Sequence Changes in a Nanobody Against UPF0122 Protein SAMN02746064_00083

The target was UPF0122 protein SAMN02746064_00083 from Eubacteriaceae.

Target sequence: MDKFFEIPILYDYYGDFLTDKQKQAIYFYYNLNYSLAEIGEKMGITRQGVRDTLVRSEEALYNFEEKLKLVEKFNRINKVISDSITGLKKAQDHISDRIAVDEIKKVQAELEGLLEEN

Starting nanobody, numbered sequentially along the chain: EVQLLESGGGLVQAGDSLRLSCAASGRTSVIKEYGWFRQAPGKEREFVAAIRWKGGNTYYADSVKGRFTISRDNAKNTVYLQMNSLKPEDTAIYYCAAATNYLGSSLVSPSSYNYWGQGTQVTVSS

Structure prediction before any mutation:
């Protein structure tokens, strides 16, 4: 169950550490929703070869996250940034000073820039 | 700031198809995932479909699998919902939603989404 949701996220962060064959298998299976047989045809290998490649690729992706925890860290950071933006928007509703509002909007823009980078 | 604008709703007969569009504008680069939700009168807003922007991964509620397809156009910052074989039970206001986090299994929860469109009405007569 969790692999269907988790592997595409791990691939976004760690995919460049996989071999070209591993990247291709993950992309066909999780992004394009091809069957093992269809992937085997496209890659010129057997269904079992595709399955073996996917298993190794998935293990590598989970192992990268176990050691580096980038997905966990950035989700936590992004949640704090998002909650902060929401809080600043709420605060603006109670402020009539135009200079203060403009400064809050500048901070909001910087926080949005950080979300984009993560 | 992100703005979402739905279009394509209307009145159709059972068995017909409709294609909804959600055009995103503003600082759309912060968006990780888009979702379609729907709300029938007297019911809670429910998950329909989601797409992860970067990888294009798609997810569907069981009630729409095989009938609905979510897709995207990166150049237009637009998400689509192709709705085939429509049923009277599909009658609802359809909302586009966007999230700034990777949601995992929480992608089915409306509370996980940061931005919402105004909704577009889909009515399926028998």

Every structure and every verdict on binding given here was computed by structure prediction; none was measured.

1. The first mutant carried N101I/S105R, both in CDR3 of the binder. In the starting sequence, the side chain of N101 hydrogen-bonded to the backbone of target N75, and S105 lay against target F5. Predicted binding was improved, and the double mutant became the parent sequence. I101 now rested on target N75, N78 and K79, while R105 formed a salt bridge with target D2. The new pairing of opposite charges probably contributed, although the two swaps were not separated.

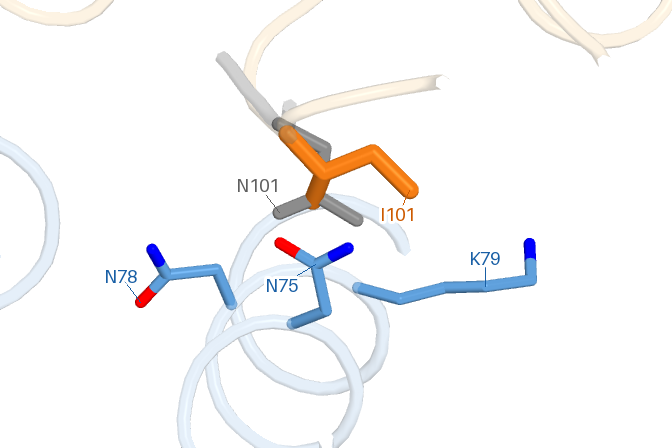
Close-up of N101I, with the old side chain in gray, the new one in orange and target residues N75, N78 and K79 in blue. Here and below, any dashes link polar atoms that lie close in one sampled model; some don't hold up in repeat predictions, and the text doesn't count them.

2. The next mutant had a single swap, G104L, in CDR3. G104 had no side chain to offer and only grazed target F5 and I9. The swap was computed to be unfavorable, so the parent sequence stayed as it was. This was despite new nonpolar contacts, since L104 reached target E6, I9 and V71. Elsewhere, binder Y59 lost its contacts with target F4, and binder E33 came up against target F5. A charged acid facing an aromatic ring is a poor match, which may be part of the cost.

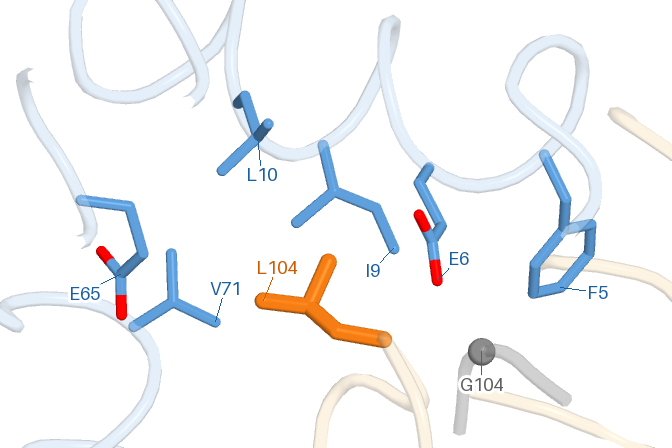
Close-up of G104L, with target residues F5, E6, I9, L10, E65 and V71.

3. G55D/R105H paired a CDR2 swap with one in CDR3. The backbone of G55 hydrogen-bonded to target N31, and R105 held its salt bridge with target D2. The pair was expected to hurt binding badly, and it was not carried forward. D55 made only marginal contact with target P8 and N31, and H105 settled against target F5 instead of pairing with D2. Losing the arginine's full positive charge beside D2 is a plausible reason, but the result cannot be assigned to either swap alone.

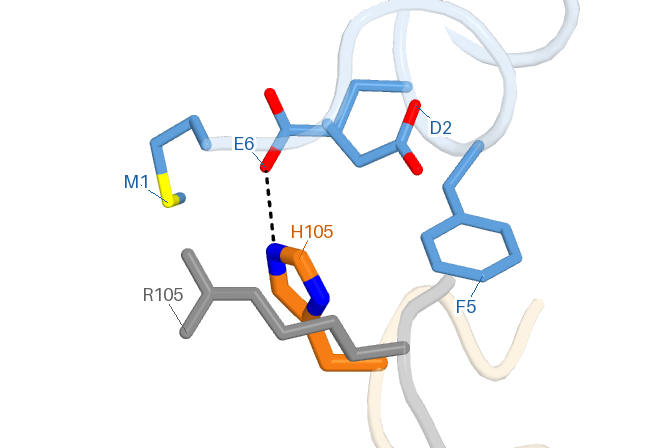
Close-up of R105H, with target residues M1, D2, F5 and E6.

4. N114D changed one residue near the end of CDR3. N114 sat at the edge of the interface, just within reach of target S82. Here the mutant was expected to have reduced affinity, and the parent sequence was kept. The new D114 lay close to target D83. As this was the only swap, repulsion between the two negative charges is the likely explanation.

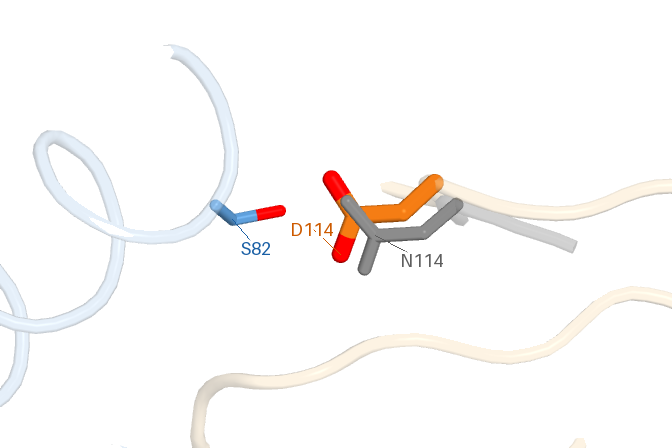
Close-up of N114D, with target residue S82.

5. S29L/V30L/Y102L/L107A altered two CDR1 and two CDR3 positions at once. S29 hydrogen-bonded to target E116, and V30 lay against target L115 and E116. Y102 touched target I9 and Y13, hydrogen-bonded to D12, and made a backbone hydrogen bond to N75. L107 covered target F5. Predicted binding was greatly reduced, and the parent sequence was retained. The mutant could not be placed on the target reliably enough for its new contacts to be read. The swaps removed polar groups at 29 and 102 and nonpolar bulk at 107, any of which could matter, but the trial does not say which did.

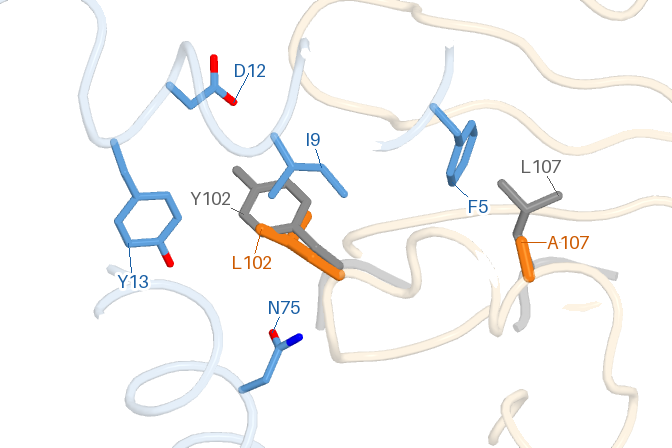
Close-up of Y102L and L107A, with target residues F5, I9, D12, Y13 and N75.

6. Y102D returned to the middle of CDR3 with a single swap. In the parent sequence, Y102 still made the contacts with target I9, D12, Y13 and N75 described above. The swap was computed to be favorable, and the mutant became the new parent sequence. D102 kept the backbone hydrogen bond to N75 and the contact with I9, but gave up Y13 and sat near the like-charged D12. Binder R105 also came to rest on target F5. These contacts do not explain the gain; on charge alone, a loss would have been the natural guess.

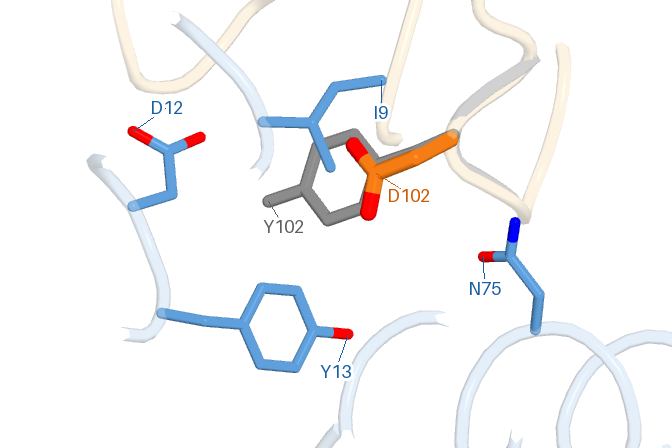
Close-up of Y102D, with target residues I9, D12, Y13 and N75.

7. G104L was then tried again, now alongside D102. As before, G104 only skimmed target F5 and I9. The swap was expected to hurt, this time by a large margin, and was not kept. L104 again reached target E6, I9 and V71, and binder K54 gained a salt bridge with target D12. Binder R52 moved from target P8 to F5, and E33 was once more set against F5. That mismatch of acid and aromatic ring remains a reasonable suspect.

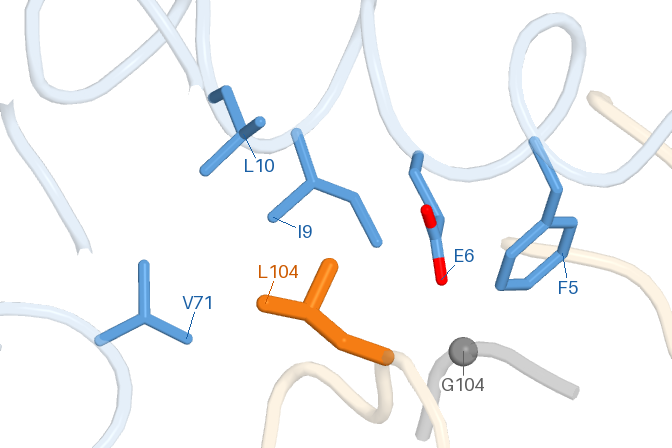
Close-up of G104L, with target residues F5, E6, I9, L10 and V71.

8. E33I/R105S joined a CDR1 swap to one in CDR3. E33 had no steady contact with the target, while R105 paired with target D2 and lay against F5. Predicted binding was reduced, and the parent sequence went forward unchanged. I33 likewise found no steady partner on the target. S105 kept its contact with F5 but, being uncharged, could not replace the salt bridge with D2. That loss is the likeliest cause, though the swaps were made together.

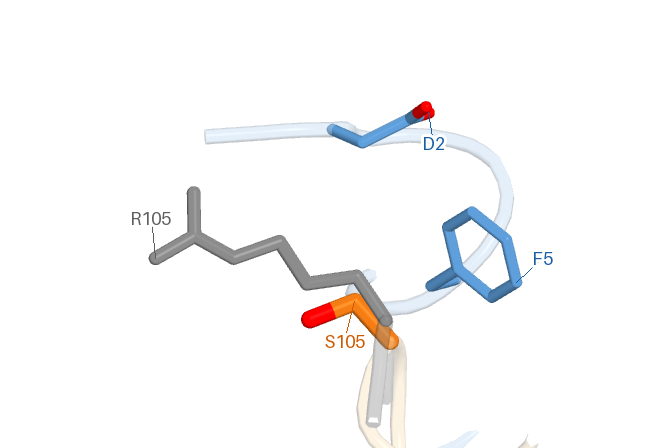
Close-up of R105S, with target residues D2 and F5.

9. V30S/G104L combined a CDR1 swap with the leucine already seen at 104. V30 contacted target L115 and E116, and G104 made its usual slight contact with F5 and I9. The pair was computed to be strongly unfavorable and was dropped. The binder shifted on the target: S30 kept only L115, L104 touched E6, I9 and V71, and binder E33 again faced F5. Serine's smaller, more polar side chain suits L115 less well than valine's, which may have added to the cost of G104L.

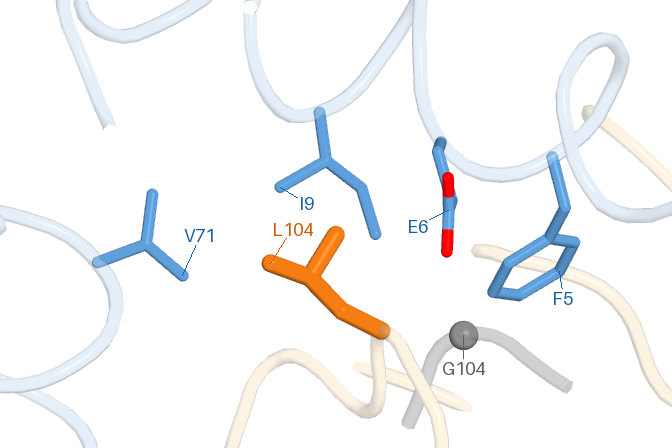
Close-up of G104L, with target residues F5, E6, I9 and V71.

10. N57Y/D102S changed one residue in CDR2 and one in CDR3. N57 lay against target P8 and hydrogen-bonded to N31 and to the backbone of Y30. D102 touched I9, sat near D12 and made its backbone hydrogen bond to N75. The mutant was expected to have much lower affinity, and the parent sequence stood. Y57 kept only P8, while S102 preserved the contacts with I9 and N75. The loss of asparagine's polar contacts fits the result, but a contribution from D102S cannot be excluded.

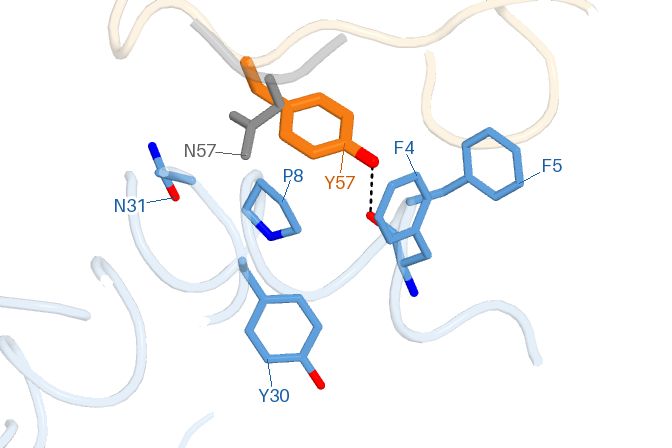
Close-up of N57Y, with target residues F4, F5, P8, Y30 and N31.

11. Y115F removed a single hydroxyl group late in CDR3. Y115 had no steady contact with the target. Predicted binding was essentially unchanged, and the swap was not adopted. F115 did not touch the target either, which fits a position where so small a change goes unnoticed.

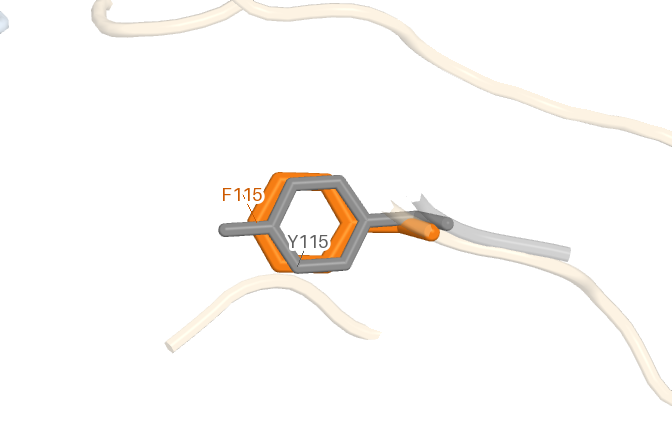
Close-up of Y115F, where no target residue is close enough to be drawn.

12. E33I/T100V/L103A/G104L brought together one CDR1 swap and three in CDR3. E33 and L103 had no steady target contacts, T100 hydrogen-bonded to target S82 and touched L115, and G104 skimmed F5 and I9. The combination was expected to enhance affinity, and it became the parent sequence. The binder shifted again. I33 now lay on target F5, V100 contacted N78 and L115 and made a backbone hydrogen bond to N78, A103 touched little, and L104 covered E6, I9 and V71. A nonpolar I33 probably suits F5 better than the acid that had faced it beside L104 before, but no single swap can be credited.

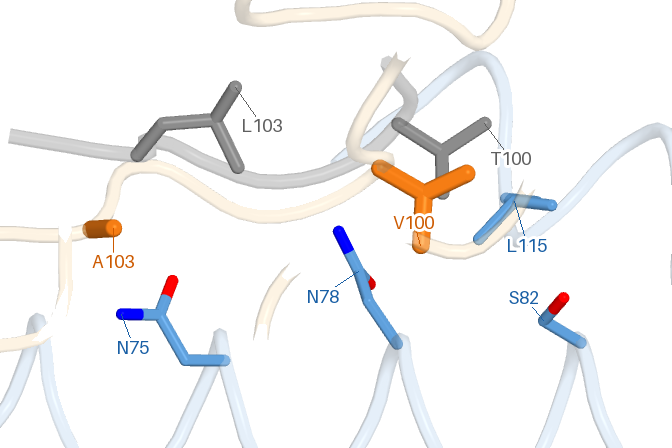
Close-up of T100V and L103A, with target residues N75, N78, S82 and L115.

13. V100T/I101N/D102Y/R105P restored three starting residues and added a proline. V100 contacted target N78 and L115, I101 lay against N75, and D102 touched I9 and Y13, with hydrogen bonds to Y13 and, through its backbone, to N75. R105 now only grazed M1 and E6. This set was computed to be highly unfavorable and was rejected. T100 regained S82, N101 bonded to the backbone of N75, and Y102 kept I9, Y13 and N75, while P105 had no steady contact. Less nonpolar surface at 100 and 101 may have counted against it, though the swaps remain entangled.

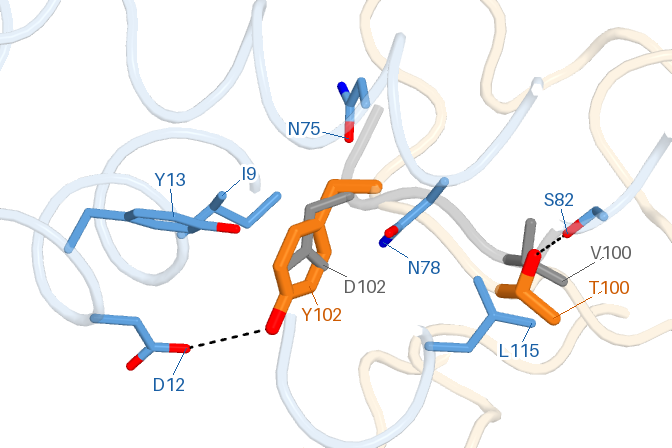
Close-up of D102Y and V100T, with target residues I9, D12, Y13, N75, N78, S82 and L115.

14. V30S/D102Y altered CDR1 and CDR3 together. V30 rested on target L115 and E116, and D102 had the contacts just described. The mutant was expected to bind far more weakly, leaving the parent sequence in place. S30 again kept L115 but not E116. Y102 still met I9, Y13 and the N75 bond, but lost its side chain's hydrogen bond to Y13. The smaller, more polar S30 offers less to L115, a likely but unisolated part of the loss.

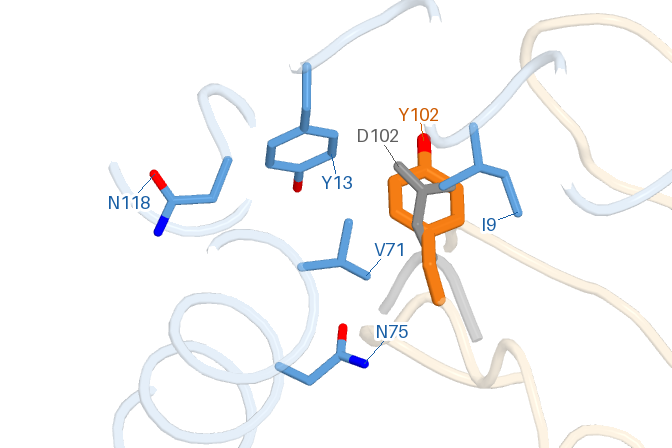
Close-up of D102Y, with target residues I9, Y13, V71, N75 and N118.

15. S29K/R52T changed CDR1 and CDR2. S29 hydrogen-bonded to target E116 and lay against it, while R52 touched F5 and I9 and formed a salt bridge with D12. Predicted binding fell sharply, and the swaps were not kept. The mutant's placement was too uncertain to show what replaced the old contacts. Threonine carries no charge to pair with D12, which could account for some of the loss. The effect of K29 near an acidic residue remains unexplained.

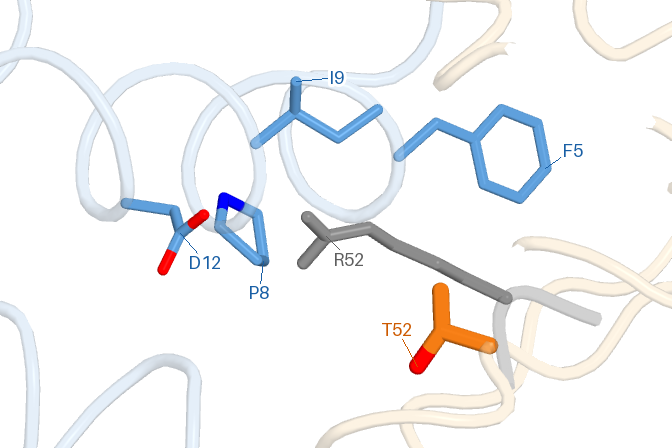
Close-up of R52T, with target residues F5, P8, I9 and D12.

The overall best was the mutant from trial 12, which carried E33I/T100V/N101I/Y102D/L103A/G104L/S105R. Its predicted binding was much improved over the starting sequence.

Best sequence: EVQLLESGGGLVQAGDSLRLSCAASGRTSVIKIYGWFRQAPGKEREFVAAIRWKGGNTYYADSVKGRFTISRDNAKNTVYLQMNSLKPEDTAIYYCAAAVIDALRSLVSPSSYNYWGQGTQVTVSS

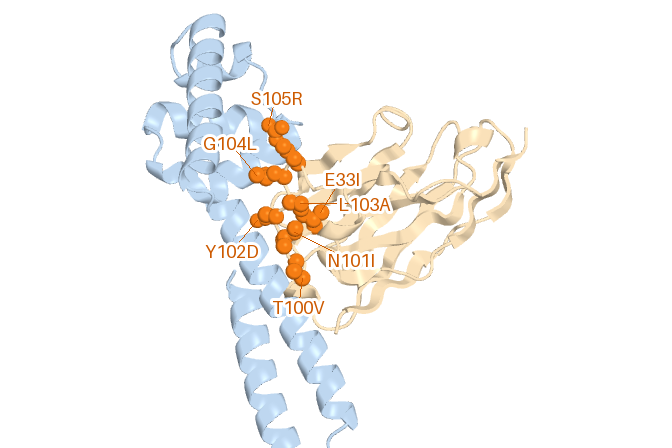
The whole final complex, with the target in pale blue, the binder in pale orange and the side chains that differ from the start as orange spheres.

What this target wants from a binder, as far as the predictions go, is nonpolar side chains over its greasy patches and positive charge beside its acids. In the best model, binder I33 and L107 covered target F5, L104 covered E6, I9 and V71, and V30 and V100 met L115. The predictions favored L104 only in the company of E33I, T100V and L103A; alone, it was unfavorable twice.

Positive charge served at R27, facing target E112 and E116, and at R52 and K54, facing D12. R105 was favored on arrival, and every mutant that replaced it did worse, but always with other swaps present, and in the best model it hardly touched the target. S29 and N57 appeared to work as small polar residues, reaching E116 and the backbone of F5. Position 102 favored aspartate over tyrosine when tested alone, for reasons the contacts do not show.

The predictions advise against an acid at 114, near target D83, and, less certainly, against serine at 30, tyrosine at 57 or the loss of arginine at 52. Position 115, away from the target, tolerated phenylalanine without gain.